A phenylalanine sat among two tyrosines, a tryptophan and a histidine on the strands of the Omegavirus minor tail protein, and this aromatic surface was the site for a 90-residue helical minibinder. Every structure and every effect on binding described here was computed from a predicted interface, and none was measured.

Target sequence: MDIYYAVFVYNDPENTGWATYIHPTSGYVWVELDSGTGDFMSPADVRTVNTGDEYRFRGALKRMEVQR

Starting binder: MSELIANQIIVVMKQARDMLKKIPGQEELVRKANKVIRLGKEKNYREQMKNLAQFQRDIIKELKNMSDKASIFLAEKLRQLSALIKKAMQ

Folding the sequences together gives this model.
Amino acid sequence: MDIYYAVFVYNDPENTGWATYIHPTSGYVWVELDSGTGDFMSPADVRTVNTGDEYRFRGALKRMEVQR
Amino acid sequence: MSELIANQIIVVMKQARDMLKKIPGQEELVRKANKVIRLGKEKNYREQMKNLAQFQRDIIKELKNMSDKASIFLAEKLRQLSALIKKAMQ
């Protein structure tokens, strides 16, 4: 699932990135870090920068989990 | 960046490339994987890393268009490549 959210990783507001993909079978989130590198991260380690986006982000994760 | 890490990137990249060769329509990603491999063999590590980061961004856009088996395999290779990138940046 393609997504687009600015995120903090590891619950660290100084560690930011861009969440762009949710893997349909693992539920892991691809995050493009500001360093230019990317990684698949557990959803537990990813929070949206905009608090208003968090419900949409968690809803997308839940919909992917139900469909699996 | 060490030669050892660059060679480990080549090993993982060859595995990703060999899976991509089996997927019709992914010839551009195969060419990009071969470029990352070539740059590592040439010891051009700066360009290898730049092209590897771009390869990851490009392949992530294609995973939804692949079979579940292929996407799971390639996502694991992307994870392995990310771990090697982190190690290279230490």
């Amino acid at each position: 699932m393609d997504i687009y959210y600015a995120v903090f990783v590891y619950n660290d507001p100084e560690n930011t990135g861009w969440a762009t993909y949710i893997h349909p079978t693992s539920g892991y989130v691809w995050v493009e870090l500001d360093s230019g590198t990317g990684d698949f991260m557990s959803p537990a380690d990813v929070r949206t920068v905009n608090t208003g986006d968090e419900y949409r982000f968690r809803g997308a994760l839940k919909r992917m989990e139900v469909q699996r | 960046m060490s030669e050892l890490i660059a060679n480990q990137i080549i090993v993982v990249m060859k595995q990703a490339r060999d899976m991509l060769k089996k997927i019709p329509g992914q010839e551009e990603l195969v060419r990009k994987a071969n470029k990352v491999i070539r740059l590592g063999k040439e010891k051009n590590y700066r360009e290898q890393m730049k092209n590897l980061a771009q390869f990851q961004r490009d392949i992530i856009k294609e995973l939804k268009n692949m079979s579940d088996k292929a996407s799971i395999f390639l996502a694991e290779k992307l994870r392995q490549l990310s771990a090697l990138i982190k190690k290279a940046m230490q």

That phenylalanine, target Phe40, lay against binder Ile60 in helix 3 and binder Ala75 and Leu78 in helix 4. Each edit was made in the binder, on the best design so far, called the template.

## Design 1: Ser71 to Gln

Changing Ser71 to Gln in helix 4 was predicted to impair binding. Serine had only brushed target His23, and the variant could not be placed reliably on the target. The longer side chain may have lacked room, although no contacts confirmed this.

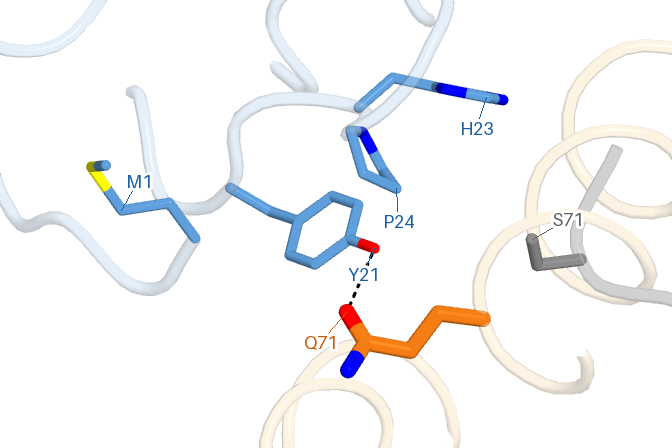
Ser71 to Gln near target Tyr21 and His23, with the old side chain gray, the new one orange and target residues blue. Dashes in these pictures mark polar contacts in a single prediction; the description keeps to bonds found in a majority of the models.

## Design 2: Arg57 to Ala, Lys86 to His

Arg57 to Ala in helix 3, combined with Lys86 to His in helix 4, ranked lower. Arginine had touched target Glu32 and hydrogen-bonded to the backbone of target Gly36, while lysine formed a salt bridge with target Asp39. The new complex was uncertain, and losing either long, basic side chain could have been responsible.

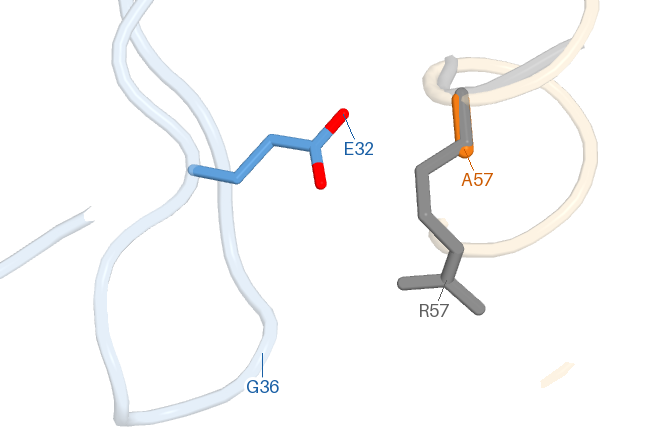
Arg57 to Ala beside target Glu32 and Gly36, overlaid on the template's pose.

## Design 3: Ala53 to Ser

Ala53 to Ser in helix 3 was predicted to be tolerated. Alanine had grazed target Gly36 and serine made no lasting contact, so little seemed to depend on this position. The edit was not kept.

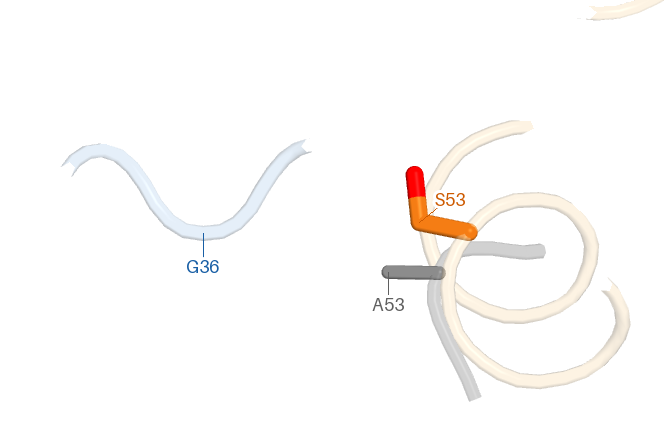
Ala53 to Ser near target Gly36.

## Design 4: Ile60 to Lys, Arg79 to Glu

With Ile60 to Lys in helix 3 and Arg79 to Glu in helix 4, the modelled interaction got weaker. Isoleucine had rested against target Tyr21, Trp30 and Phe40, and arginine against target Tyr28. No dependable arrangement emerged for the variant. Burying a charge among the rings may have been costly, but its effect could not be separated from the charge reversal at position 79.

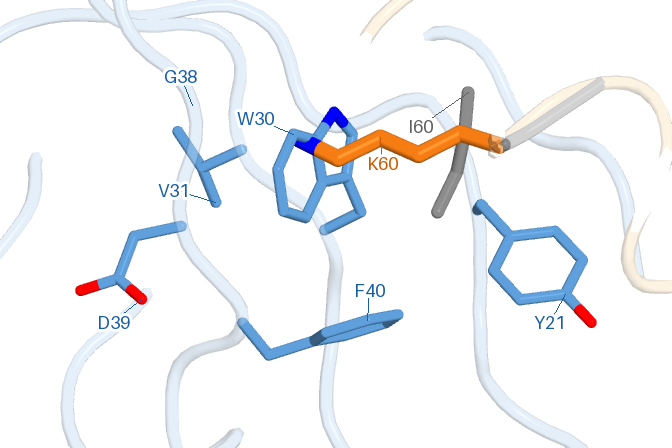
Ile60 to Lys among target Tyr21, Trp30 and Phe40, overlaid on the template's pose.

## Design 5: Ile85 to Leu

Ile85 to Leu in helix 4 was expected to hurt. Isoleucine had made only glancing contact with target Thr37, and the variant's placement was unclear. So faint a contact did not explain the result, and the starting design remained the template.

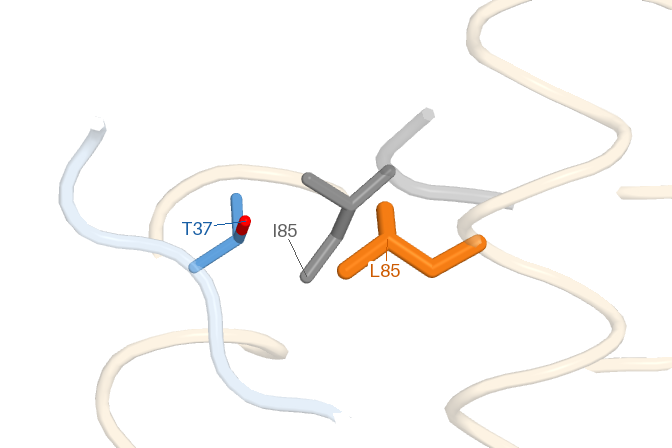
Ile85 to Leu beside target Thr37.

## Design 6: Ala75 to Ile

Ala75 to Ile in helix 4 was predicted to improve binding. Alanine had reached only target Phe40, whereas isoleucine also met target His23, probably filling space between the rings. Binder Leu63 gained contact with target Phe40, and binder Asp68 now touched and hydrogen-bonded to target Thr25. In exchange, binder Arg57 lost its bond to target Gly36, and binder Lys64 its close packing against target Asp2. This design became the template.

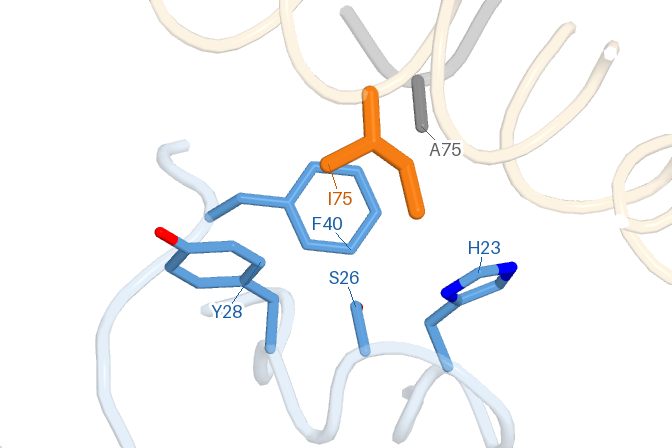
Ala75 to Ile near target His23, Tyr28 and Phe40.

## Design 7: Ile60 to Val

After Ile60 to Val in helix 3, the modelled interaction got much stronger. Valine touched the same target residues as isoleucine, Tyr21, Trp30 and Phe40, so the contacts alone did not explain the gain. One carbon fewer may have let the helix sit more comfortably against the rings while staying nonpolar. Val60 was carried forward with Ile75.

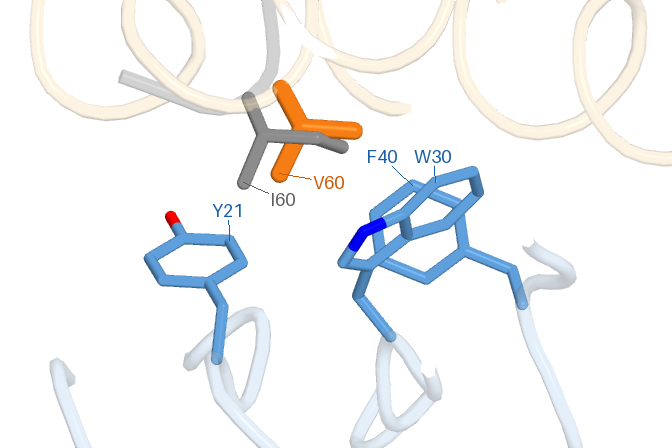
Ile60 to Val among target Tyr21, Trp30 and Phe40.

## Design 8: Ser82 to His

Ser82 to His in helix 4 ranked far lower. Histidine retained serine's hydrogen bond to the backbone of target Gly38 and its contact with target Asp39. It also pressed against that glycine, to which binder Gln56 gained a hydrogen bond, but binder Lys86 lost its salt bridge to target Asp39. The ring was perhaps too bulky so close to the strand.

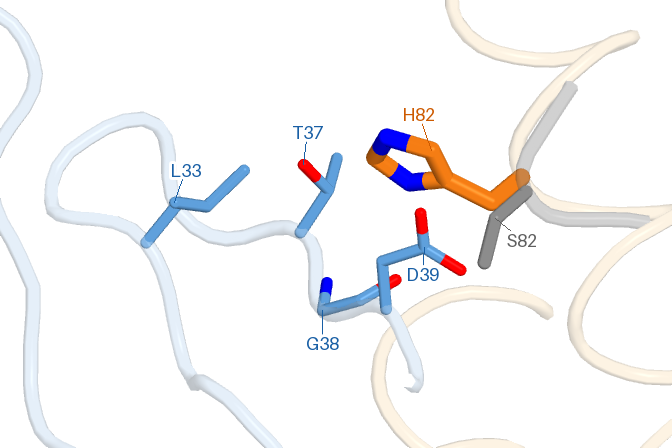
Ser82 to His beside target Gly38 and Asp39.

## Design 9: Arg79 to Leu

Arg79 to Leu in helix 4 was predicted to be severely damaging. In the template, arginine lay along target Tyr28 and Phe40, hydrogen-bonding to the tyrosine and to the phenylalanine's backbone. The variant had no trustworthy placement. Leucine is shorter and its side chain cannot form hydrogen bonds, which plausibly accounted for the loss.

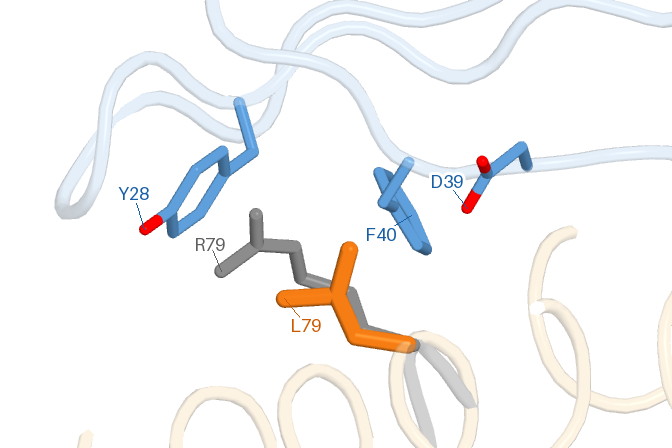
Arg79 to Leu near target Tyr28 and Phe40, overlaid on the template's pose.

## Design 10: Ile23 to Thr, Leu78 to Asn

Pairing Ile23 to Thr in a binder loop with Leu78 to Asn in helix 4 left the ranking about level. The loop residue had no persistent target contact in either form, and asparagine touched target Phe40 as leucine had. Position 78 therefore seemed not to require a strongly hydrophobic residue. Neither edit was kept.

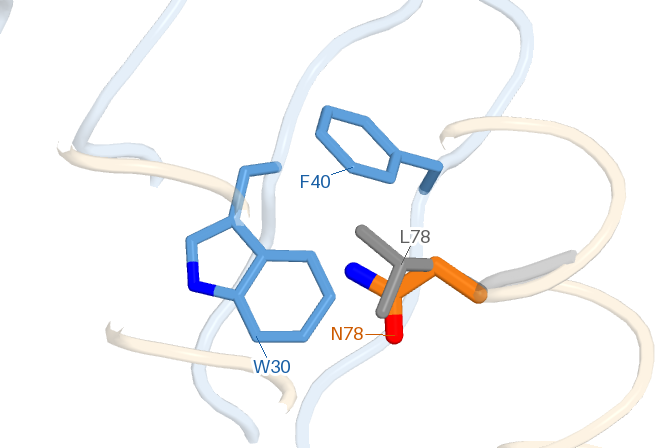
Leu78 to Asn near target Trp30 and Phe40.

## Design 11: Ile75 to Ser

The modelled interaction got much weaker with Ile75 to Ser in helix 4. Isoleucine had been nestled against target His23, Tyr28 and Phe40, and without it the binder's position was uncertain. A small, polar serine probably left those rings poorly covered, consistent with isoleucine's earlier advantage over alanine.

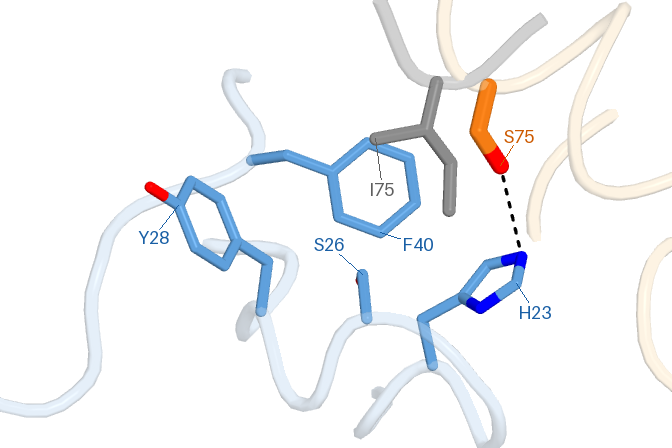
Ile75 to Ser among target His23, Tyr28 and Phe40.

## Design 12: Ile72 to Leu

Ile72 to Leu in helix 4 was expected to make little difference. Isoleucine had skimmed target His23 and Thr25, while leucine settled more fully against the histidine. Either nonpolar shape seemed acceptable, and the template kept isoleucine.

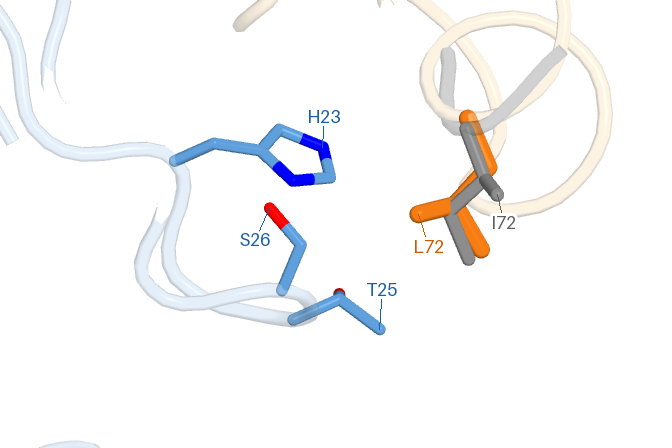
Ile72 to Leu beside target His23 and Thr25.

## Design 13: Leu63 to Ser

Leu63 to Ser in helix 3 was predicted to impair binding greatly. Leucine had spanned target Tyr21 and Phe40, whereas serine scarcely reached the tyrosine. Binder Lys64 gained contact with that tyrosine, but apparently could not replace the lost hydrophobic cover.

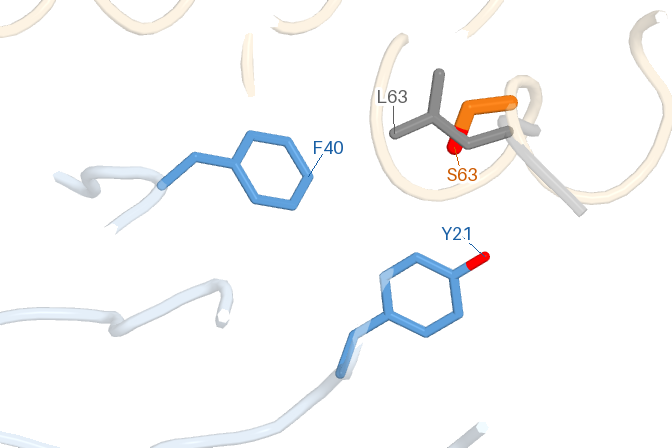
Leu63 to Ser near target Tyr21 and Phe40.

## Design 14: Ile72 to Asn

The design carrying Ile72 to Asn in helix 4 ranked far lower. Light contacts with target His23 and Thr25 gave way to a hydrogen bond to the threonine. Since leucine had been tolerated, nonpolar character probably mattered here. A new hydrogen bond does not always repay the cost of stripping water from an amide.

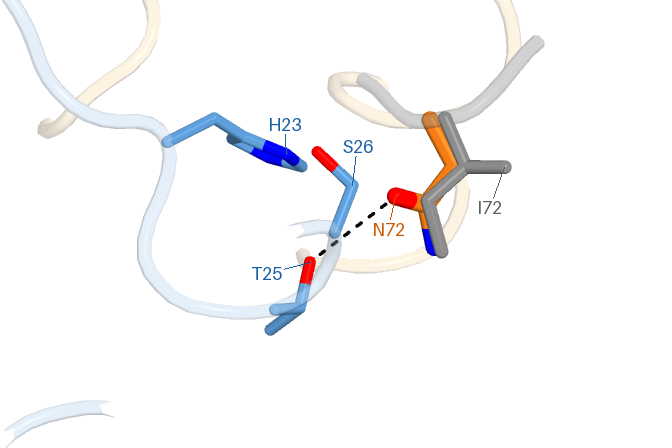
Ile72 to Asn beside target His23 and Thr25.

## Design 15: Arg57 to Val

Arg57 to Val in helix 3 was predicted to be damaging. In this template, arginine again hydrogen-bonded to the backbone of target Gly36, while valine merely grazed target Glu32. The lost reach, or valine's poorer fit in a helix, may have been the cause.

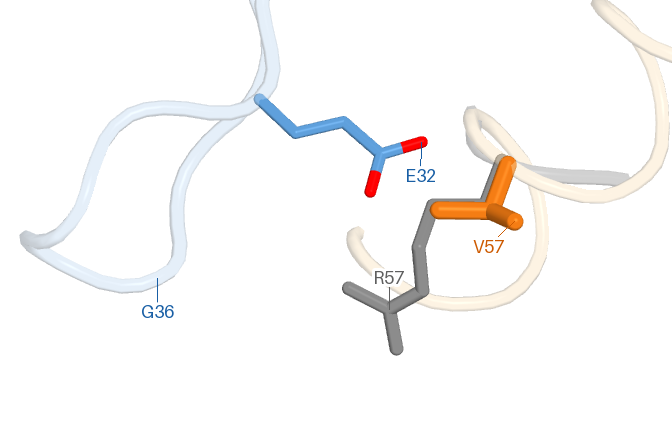
Arg57 to Val near target Glu32 and Gly36.

## Design 16: Asp68 to Leu, Lys86 to His

Together, Asp68 to Leu and Lys86 to His, at opposite ends of helix 4, were expected to hurt considerably. Leucine stayed against target Thr25 but lacked aspartate's hydrogen bond, and histidine gave up the salt bridge to target Asp39. Both polar links vanished at once, so neither edit could take the blame alone.

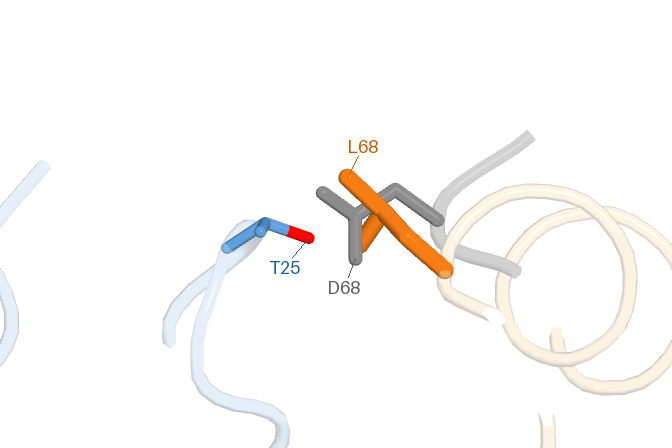
Asp68 to Leu beside target Thr25.

## Design 17: Lys64 to Asp, Leu78 to Met

Lys64 to Asp, in the loop after helix 3, together with Leu78 to Met in helix 4, was predicted to be advantageous. Lysine had only brushed target Tyr21, whereas aspartate rested against it and formed a hydrogen bond, as suits a carboxylate near a tyrosine hydroxyl. Flexible methionine preserved leucine's contact with target Phe40. Either edit could have contributed, and both entered the template.

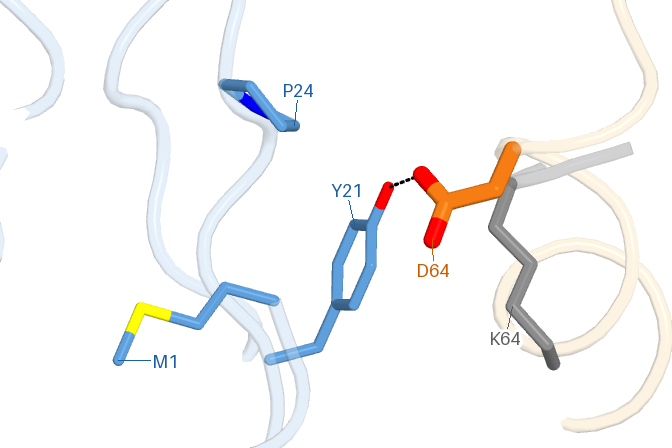
Lys64 to Asp near target Met1, Tyr21 and Pro24.

## Design 18: Arg79 to Phe

Arg79 to Phe in helix 4 weakened the modelled interaction. The ring still met target Tyr28 and Phe40, but the hydrogen bond to the latter's backbone was gone, and binder Ile75 lost touch with target Tyr28. New links from binder Arg57, Asp64 and Met78 to target Glu32, Met1 and Trp30, respectively, did not compensate. As with leucine, nonpolar contact seemed no substitute for arginine's polar tip.

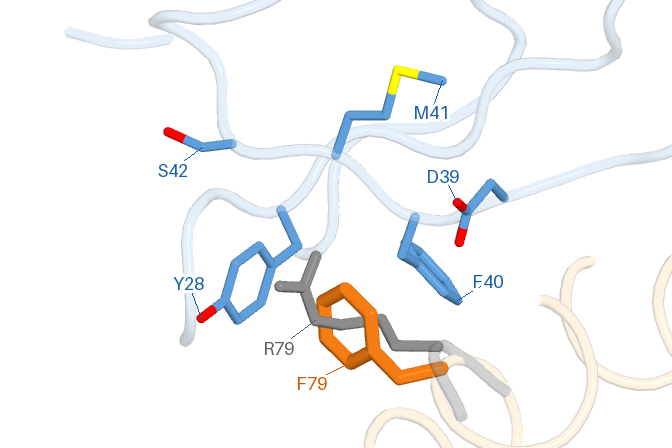
Arg79 to Phe beside target Tyr28 and Phe40.

## Design 19: Asp64 to Asn, Ile75 to Phe

Combining Asp64 to Asn in the loop with Ile75 to Phe in helix 4 ranked lower. Asparagine maintained aspartate's interactions with target Tyr21, and phenylalanine added target Ser26 to isoleucine's partners. Binder Arg57 and Ile72 also gained contacts, but binder Val60 parted from target Phe40, and binder Asp68 from target Thr25. The larger ring may have shifted the helices, though neither edit was tested alone.

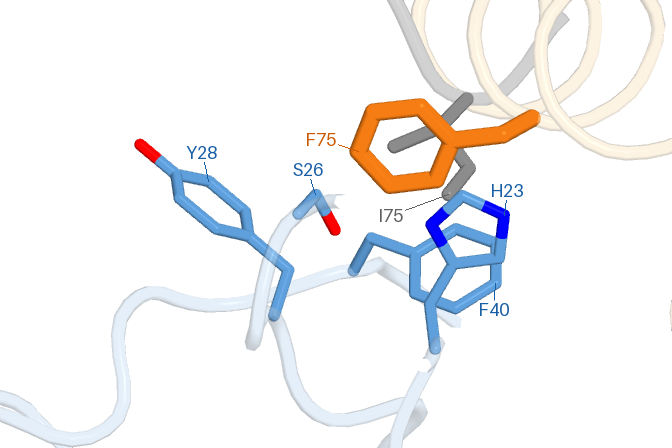
Ile75 to Phe among target His23, Ser26, Tyr28 and Phe40.

## What the predictions favored

Design 17 was the best overall. It carried Ile60 to Val, Lys64 to Asp, Ala75 to Ile and Leu78 to Met, and it ranked far above the start, with a confidently predicted interface.

Final binder: MSELIANQIIVVMKQARDMLKKIPGQEELVRKANKVIRLGKEKNYREQMKNLAQFQRDIVKELDNMSDKASIFLIEKMRQLSALIKKAMQ

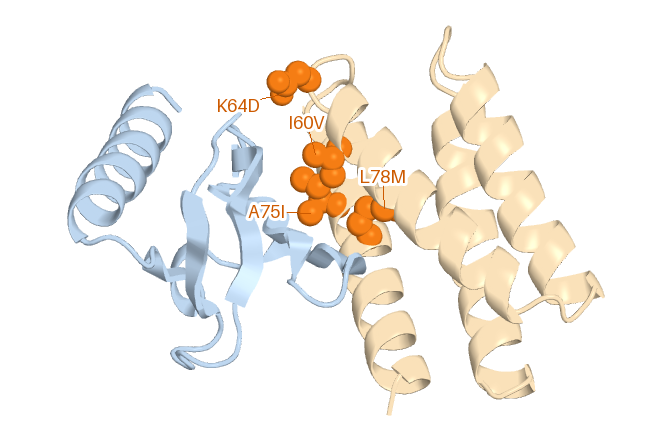
The final complex, with the target pale blue, the binder pale orange and side chains that differ from the start as orange spheres.

The predictions favored moderately sized hydrophobic side chains over target Phe40 and its aromatic neighbors: valine at binder position 60, leucine at 63 and isoleucine at 75. Position 72 accepted isoleucine or leucine. Position 78 appeared more permissive, and its methionine was favored in combination with aspartate at 64.

Around this core, the favored binder made polar links, from Arg79 to the backbone of target Phe40, from a small Ser82 to the backbone of target Gly38, and from Asp64, Asp68 and Ser71 to target Tyr21, Thr25 and His23, respectively. Binder Ile85 and Arg57 also ranked above their replacements, although the arginine was not among the final contacts. The changes to avoid, by these predictions, were serine at 63 or 75, asparagine at 72, larger residues such as glutamine at 71 or histidine at 82, and a purely nonpolar side chain at 79.